Substitutions in a Minibinder Designed Against Ribosomal Protein uL24

The target was the large ribosomal subunit protein uL24 from Chloroflexota.

Target sequence: MRSEYQTSTVIRVGDTVAILSGKDAGKRGTVERLVNPGRVVVTGVNISKKHQKPRQKMSSGSQTPTVDKGGILEIASPLDLAKVALVCTKCDRPVRIKMAVSADGKKSRQCSRCATTIAHKEVSK

Starting minibinder sequence: SEEDELMERFQLLAQQVEDPNLRRGVREGIEFRRDQGMSDREIARATARHLRDDMRAFRESPEDYDEEQRRDQRRFFRMVRRILAQ

In silico complex, binder last:
Amino acid sequence: MRSEYQTSTVIRVGDTVAILSGKDAGKRGTVERLVNPGRVVVTGVNISKKHQKPRQKMSSGSQTPTVDKGGILEIASPLDLAKVALVCTKCDRPVRIKMAVSADGKKSRQCSRCATTIAHKEVSK
Amino acid sequence: SEEDELMERFQLLAQQVEDPNLRRGVREGIEFRRDQGMSDREIARATARHLRDDMRAFRESPEDYDEEQRRDQRRFFRMVRRILAQ
Repeated sequence: MRSEYQTSTVIRVGDTVAILSGKDAGKRGTVERLVNPGRVVVTGVNISKKHQKPRQKMSSGSQTPTVDKGGILEIASPLDLAKVALVCTKCDRPVRIKMAVSADGKKSRQCSRCATTIAHKEVSK
Repeated sequence: SEEDELMERFQLLAQQVEDPNLRRGVREGIEFRRDQGMSDREIARATARHLRDDMRAFRESPEDYDEEQRRDQRRFFRMVRRILAQ
């Protein structure tokens, strides 16, 4: 039941998260979308660079060959929510989040370190 | 103790890695687990487990990393392997 990771139920689109492990450890980014089950796409994180090889079709005997240049294709791949932690802007570090319920029944996310409410950023269209 | 030495080595790793992102990742991982109330022994074991998993993932799918990342990761993992071999 106890986890050394932050649970997936507290992370929402638009949150700032820090990457704790993997090839992008130490980076931060904004959650772009959630992917079931238990994965997340983070802007600028987990980018795969694919070399698109030059396409070359052998033509007979021509002295003016044409070669399409290849390129590097960057793809943001989903990563495991267990690898991310929500960043508290007041503490400026990844923190565990507690769910608090106010007297009017509204749920809020609070930093377990400083008790600051973690605001939900408005998602840009 | 051996686990105090391991923790100390991971803390030095968090200071000595040239790549600022990898350096921050180690430091923030240790800090996050300390904030959870984990002991130094527990943190050292978790850190070692996660770094071993990262090394395995790199070994199994190096094409998921670009050339610069592969160079930085190889240097970083060389340091990690020295720590774990103790």

All structures and binding outcomes described here were predicted by computer, and none was measured.

The first variant combined G25Q and R49P and was predicted to destabilize the complex severely. It could not be placed reliably on the target. In the starting binder, G25 of helix 2 lay just within reach of target L20, A25 and G26, and R49 of helix 3 formed a salt bridge with target E4. Glutamine may have crowded the interface, or proline may have disrupted the helix. The starting design remained the template, the best design so far and the basis for the next variant.

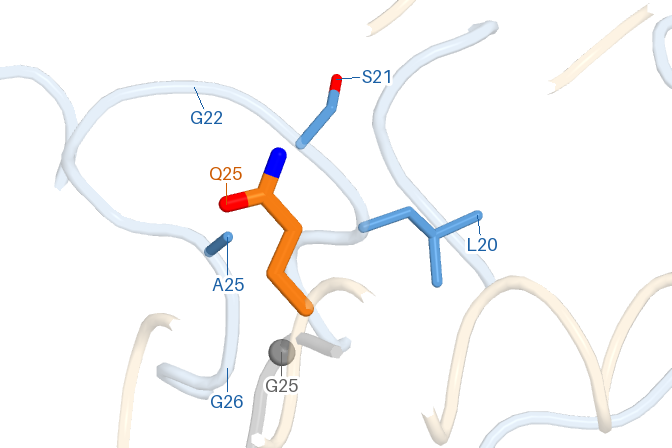
G25Q near target L20, A25 and G26, with the old side chain in gray, the new one in orange and target residues in blue. Each close-up shows one of several predicted models, with close polar atoms joined by dashes; the text goes by what most predictions agree on, which may be fewer bonds.

Together, G25Y, E28Q and Y65W were expected to hurt badly, and again no dependable binding arrangement emerged. Binder E28 had paired with target R28 and rested against P94, while loop residue Y65 had leaned on target K23. Glutamine cannot preserve a charge pair, and both new rings needed extra room, so the template was kept.

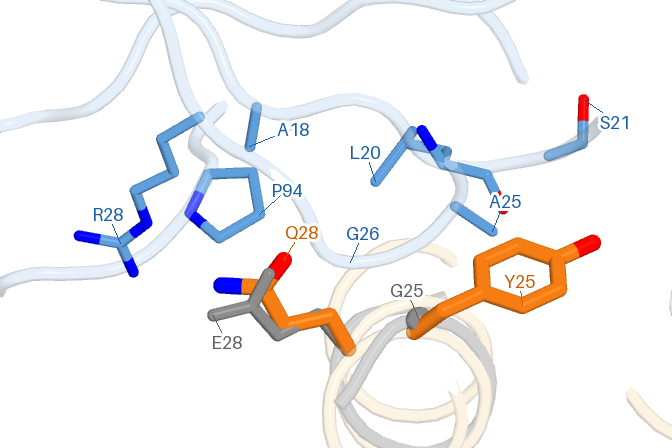
E28Q and G25Y, laid onto the template's pose, near target L20, G26, R28 and P94.

R49H with Q69E left the predicted stability essentially unchanged. H49 lost the salt bridge to target E4, and position 69 in helix 4 remained peripheral, with glutamate only grazing target K27. The bridge from R49 therefore appeared dispensable in this setting. Neither substitution was carried forward.

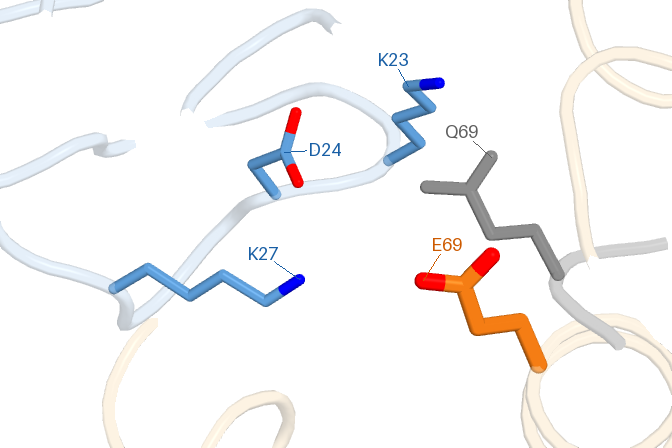
Q69E near target K23, D24 and K27.

The substitutions E28N, R33I and Q73F were predicted to destabilize the complex greatly, leaving its geometry uncertain. Binder R33 and Q73 had only brushed target E4 and K23, respectively. The clearest chemical loss was at position 28, where a shorter, neutral asparagine could not form the salt bridge to target R28, although its effect was not isolated. The template stood.

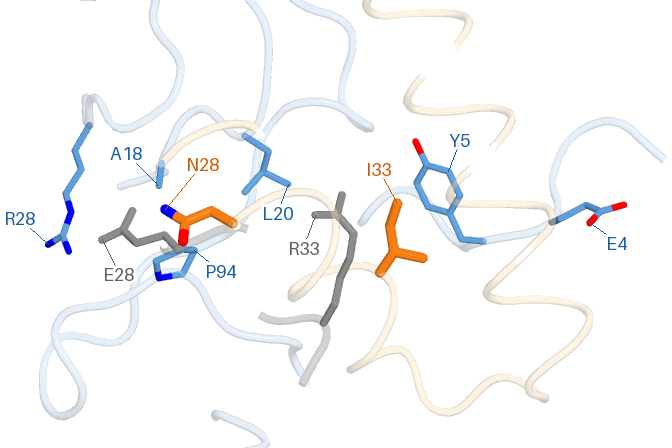
E28N and R33I near target E4, R28 and P94.

Pairing F32W with E63K was expected neither to help nor to hurt. Binder F32, in helix 2, lay on a hydrophobic patch formed by target L20, A85, P94 and V95. Tryptophan kept these contacts and also reached Y5, suggesting that the patch could accommodate a larger ring. Loop position 63 made no lasting contact with either side chain. The variant was not adopted.

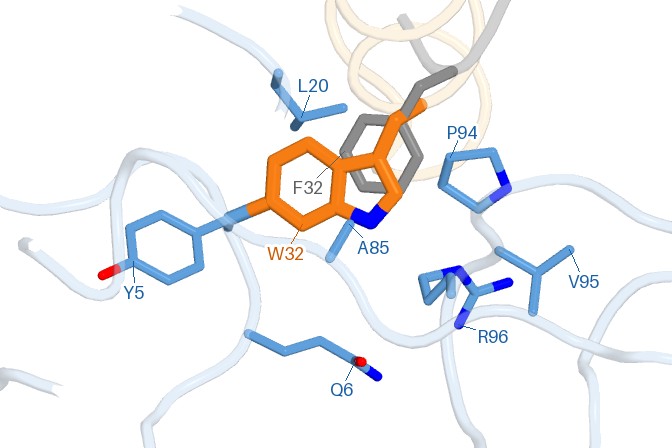
F32W near target Y5, L20, A85, P94 and V95.

A large predicted destabilization followed F32D and Y65I, and the variant was set aside without a reliable model of its binding. Aspartate put a small, charged group where the binder's phenylalanine had covered the hydrophobic patch, and burying an unpaired charge is generally costly. Isoleucine also removed the ring that had lain against target K23, which may have added to the loss.

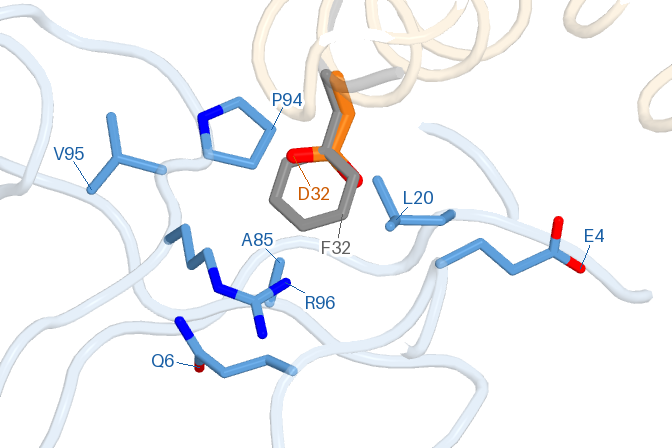
F32D, laid onto the template's pose, near target L20, A85, P94 and V95.

The next variant carried E28L, D64E and Y65F and was expected to hurt severely. Its position on the target was unresolved. Binder D64 had bonded to target K23 through its backbone, and Y65 had packed against the same lysine, but both replacements were conservative. Leucine, in contrast, removed the charge facing target R28, making it the likelier cause. The template was retained.

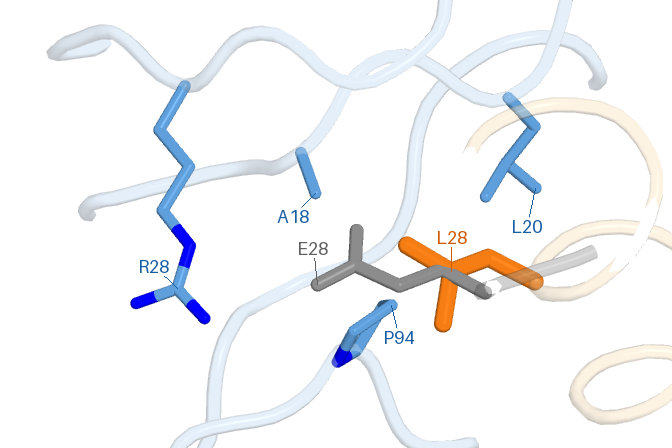
E28L near target A18, L20, R28 and P94.

R33Y, Q36M and D66S together were predicted to destabilize the complex and were not kept. At the end of binder helix 2, methionine lay against target R96 as glutamine had. Y33 and S66 lost faint contacts with target E4 and K49, respectively, while binder H50 gained one with S21. These small shifts did not clearly explain the result.

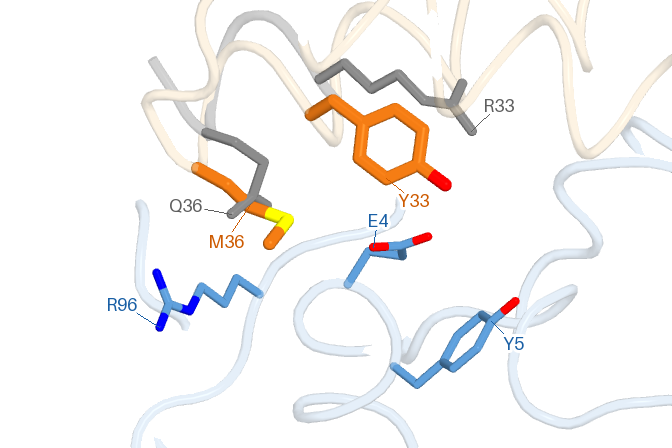
Q36M and R33Y near target E4, Y5 and R96.

Combining D35E with Q36M was predicted to stabilize the complex, and this variant became the template. Binder D35 had formed salt bridges with target R93 and R113, whereas E35 made a hydrogen bond from its backbone to R96. M36 stayed against R96, whose long aliphatic stem can suit a flexible, nonpolar neighbor. In helix 3, binder D54 gained packing with target S21 and a salt bridge to K83. The gain may thus have involved a broader adjustment of the interface, and neither substitution could be credited alone.

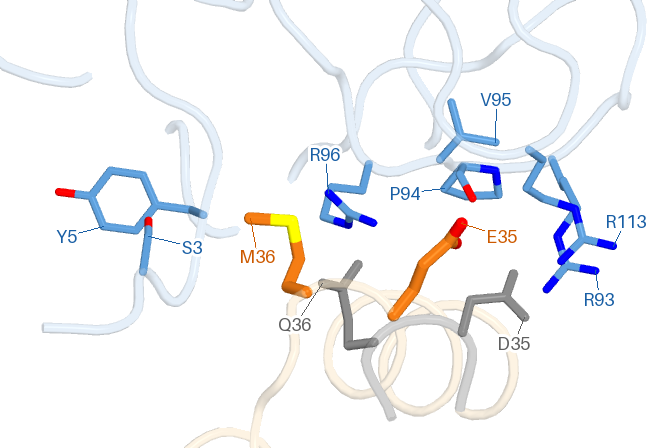
D35E and Q36M near target R93, R96 and R113.

With M36F, E42D and D54T, the variant was expected to fare far worse than the new template, and it found no convincing placement. A rigid ring replaced the methionine beside target R96, and a shorter acid replaced the glutamate that had paired with target R2. Threonine removed the charge from binder D54, which had engaged target S21, the G22 backbone and K83. Any of these could have contributed, and all were dropped.

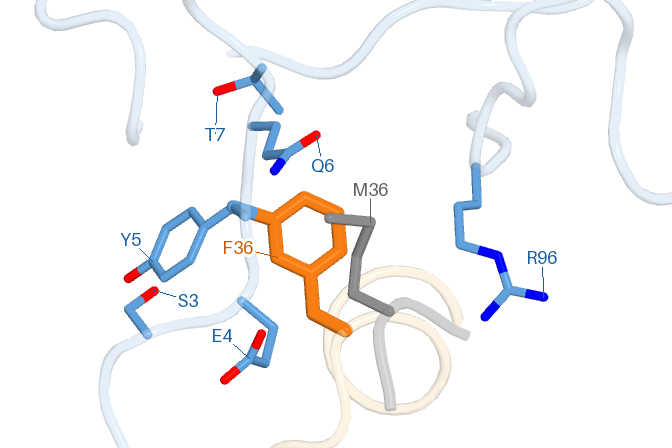
M36F near target Q6 and R96.

A46R and D64K were expected to hurt, even though R46 in binder helix 3 gained packing and a salt bridge with target E4, which alanine had scarcely reached. K64 kept its backbone hydrogen bond to target K23 but brought a positive charge near that lysine, and binder D54 lost its packing with S21. These costs may have outweighed the new bridge, and the template was unchanged.

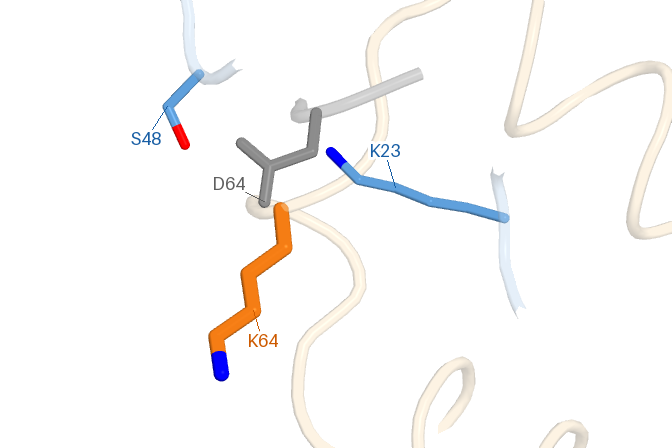
D64K near target K23 and S48.

The combination of H50V, A57E and Q73F was predicted to stabilize the complex, and all three substitutions entered the template. In binder helix 3, V50 lay against target K83, whereas histidine had contacted A82. E57 formed a salt bridge with K83 where alanine had made no lasting contact. This arrangement plausibly suited both parts of the lysine, its hydrocarbon stem and its charged tip.

In helix 4, F73 settled against target G22 and K23, which glutamine had only skimmed. Binder M36 also reached target Q6, D54 gained a hydrogen bond to S21, and D64 gained one to the K49 backbone. The earlier loss with Q73F had therefore probably arisen from the substitutions accompanying it.

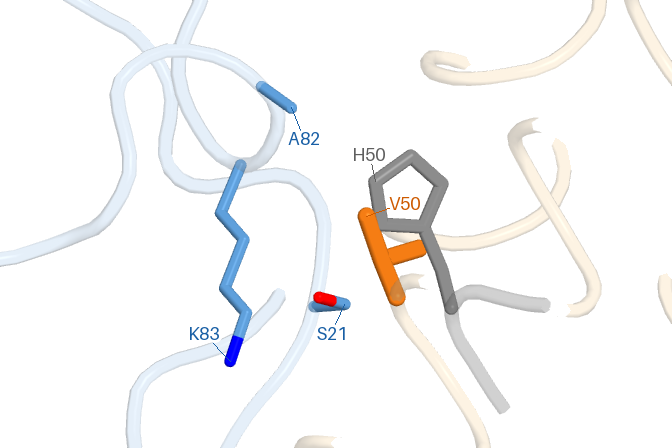
H50V near target S21, A82 and K83.

Introducing M36K, M38Y and Q69D was predicted to destabilize the complex markedly. K36 gave up methionine's packing with target Q6 and R96, perhaps because the arginine repelled it. In the following loop, Y38 lost the contact with target E4, and peripheral D69 made no steady contact. Binder F32 also left target Q6, and R49 lost its bridge to E4. The variant was discarded.

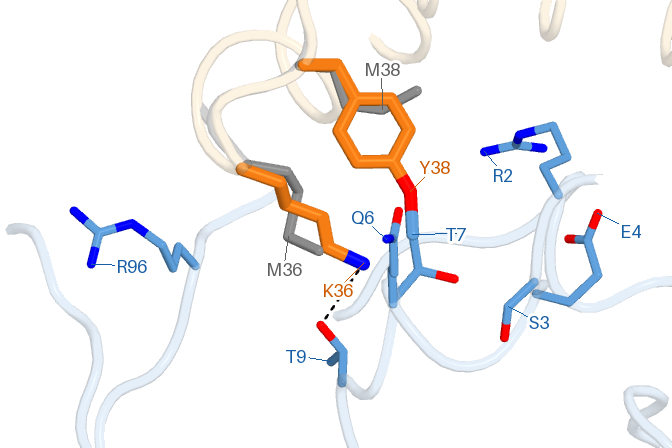
M36K and M38Y near target E4, Q6, T7 and R96.

M36I, D54V and F73Y were expected to hurt greatly, and no trustworthy pose was obtained. Valine could reproduce neither the hydrogen bonds of binder D54 to target S21 and G22 nor its salt bridge to K83. Isoleucine added a branch beside target Q6 and R96, and tyrosine added a hydroxyl to the ring lying on G22 and K23. The lost aspartate was a plausible but unproven cause, and the template stayed.

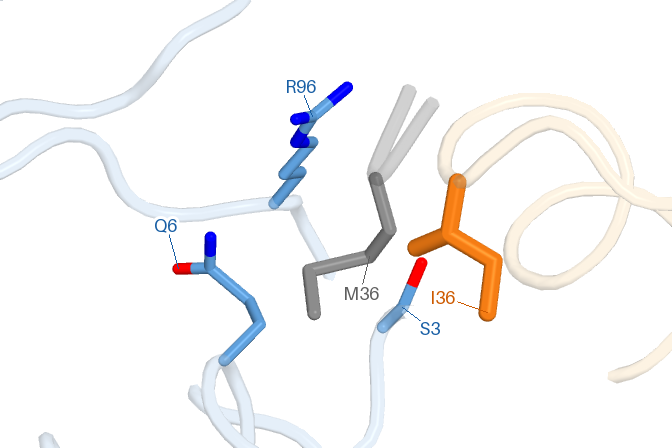
M36I near target S3, Q6 and R96.

A variant bearing F32W, E42L and V50A was predicted to destabilize the complex and was not retained. W32 still covered the hydrophobic patch, but L42 lost the salt bridge to target R2 and A50 no longer reached K83. Binder R33, M36 and R49 also lost contacts with target A82, Q6 and E4, respectively. Because tryptophan had been tolerated earlier, the other substitutions were the stronger suspects.

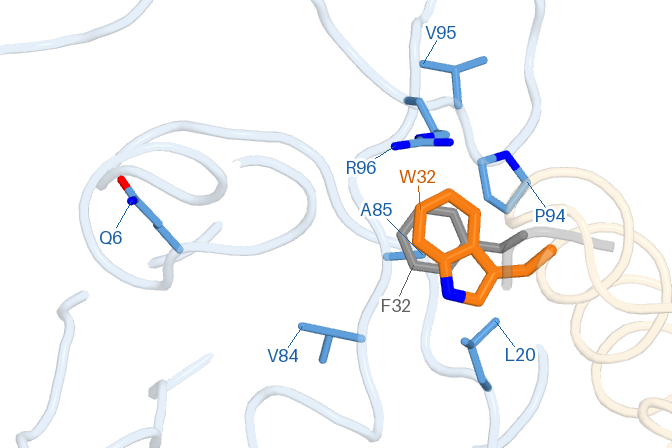
F32W near target L20, A85, P94, V95 and R96.

The predictions indicated that R33E, G37A and A46G would hurt substantially. E33 lost the arginine's hydrogen bond to the backbone of target A82, and loop residue A37 lost glycine's backbone bond to target R2. G46 no longer brushed target E4 and may have loosened helix 3. Binder F32 shifted from target Q6 toward L20 and R96, and M36 also lost Q6. None of the substitutions was kept.

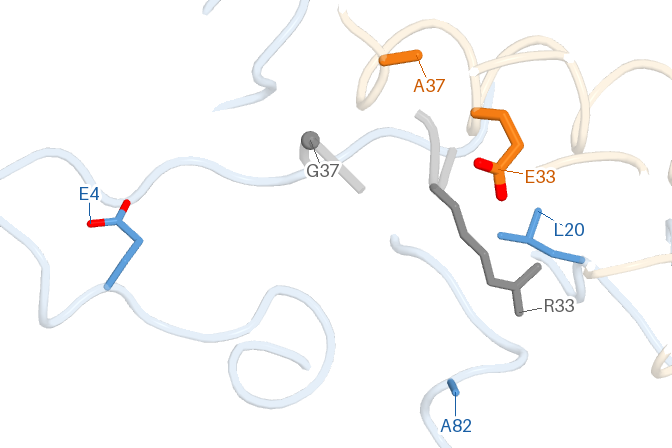
R33E and G37A near target E4, L20 and A82.

V26A, E42N and D53F were likewise predicted to destabilize the complex strongly, so the template was preserved. Binder position 26 remained at the fringe of target L20, F53 lost aspartate's slight contact with target K83, and N42 lost the salt bridge to R2. Removing acids near basic target residues may have mattered, but the contacts only partly explained so large a loss.

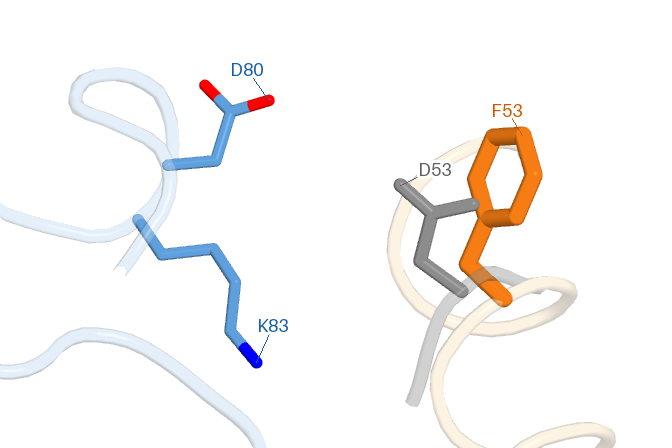
D53F near target D80 and K83.

The pair M38Y and V50Q was expected to hurt considerably, although both residues found new partners. Y38 exchanged target E4 for packing with R2 and a hydrogen bond to the S3 backbone. Q50 exchanged target K83 for S21 and a bond to the A82 backbone. Meanwhile, binder D54 lost its hydrogen bond to S21, D64 left S48, and F32 moved from Q6 to T7. The new contacts apparently displaced more useful ones, and the variant was rejected.

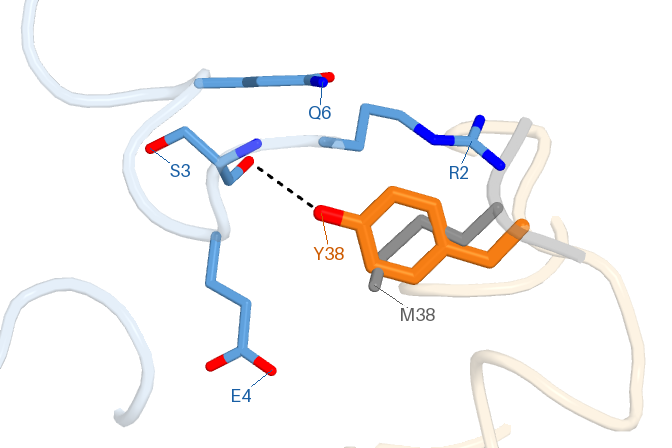
M38Y near target R2, S3 and E4.

Making D53A, D54L and E57A at once was predicted to destabilize the complex severely, with no credible placement of the binder. These substitutions stripped helix 3 of the acids facing target K83, including the salt-bridging D54 and E57. Leucine also lacked the groups needed to bond to target S21 and G22. The template again stood.

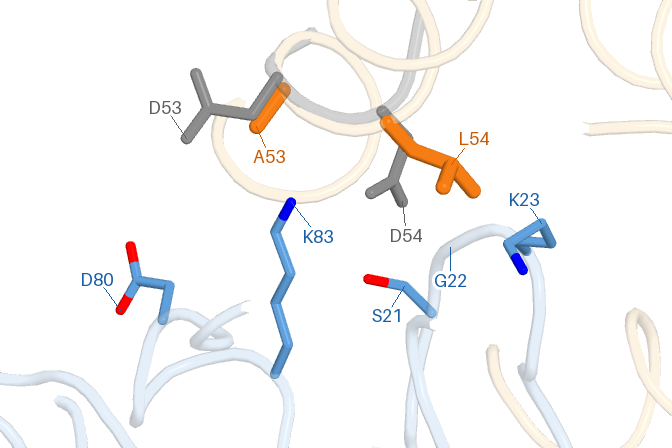
D54L and D53A, laid onto the template's pose, near target S21, G22, D80 and K83.

The best design overall carried D35E, Q36M, H50V, A57E and Q73F. Its interface was modelled with confidence, and it was predicted to form a far more stable complex than the starting design.

Final minibinder sequence: SEEDELMERFQLLAQQVEDPNLRRGVREGIEFRREMGMSDREIARATARVLRDDMREFRESPEDYDEEQRRDFRRFFRMVRRILAQ

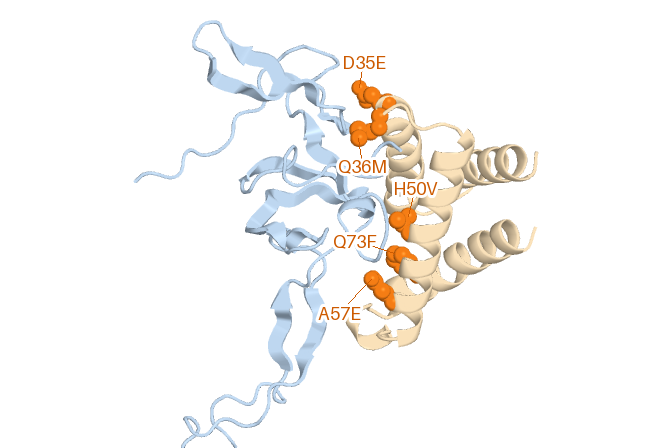
The final complex, with the target in pale blue, the binder in pale orange and the side chains that differ from the start as orange spheres.

For this target, the predictions favored nonpolar contacts surrounded by well-placed acids, although substitutions were always made in groups and individual roles remained inferences. In binder helix 2, they favored an aromatic residue at position 32 over target A85, P94 and V95, glutamate at 28 facing R28, and flexible methionine at 36 against Q6 and R96. Binder E35 paired with target R113 in the final model, and R33 bonded to the A82 backbone. The following loop did best with G37 and M38 beside target R2 and E4.

In helix 3, the predictions favored E42 opposite target R2, and V50, D54 and E57 around K83, with D54 also bonding to S21 and G22. Beyond it, binder D64, Y65 and F73 gathered around target K23, the rings lying against the lysine.

The changes to avoid were those seen only in variants predicted to bind worse: removing the acid at binder position 28, 42 or 54, placing a charge at 32, putting lysine at 36 or 64 near basic target residues, enlarging G25, introducing tyrosine at 38, and inserting proline into helix 3. New contacts were not sufficient in themselves, and the predictions favored them when the surrounding interactions were largely preserved.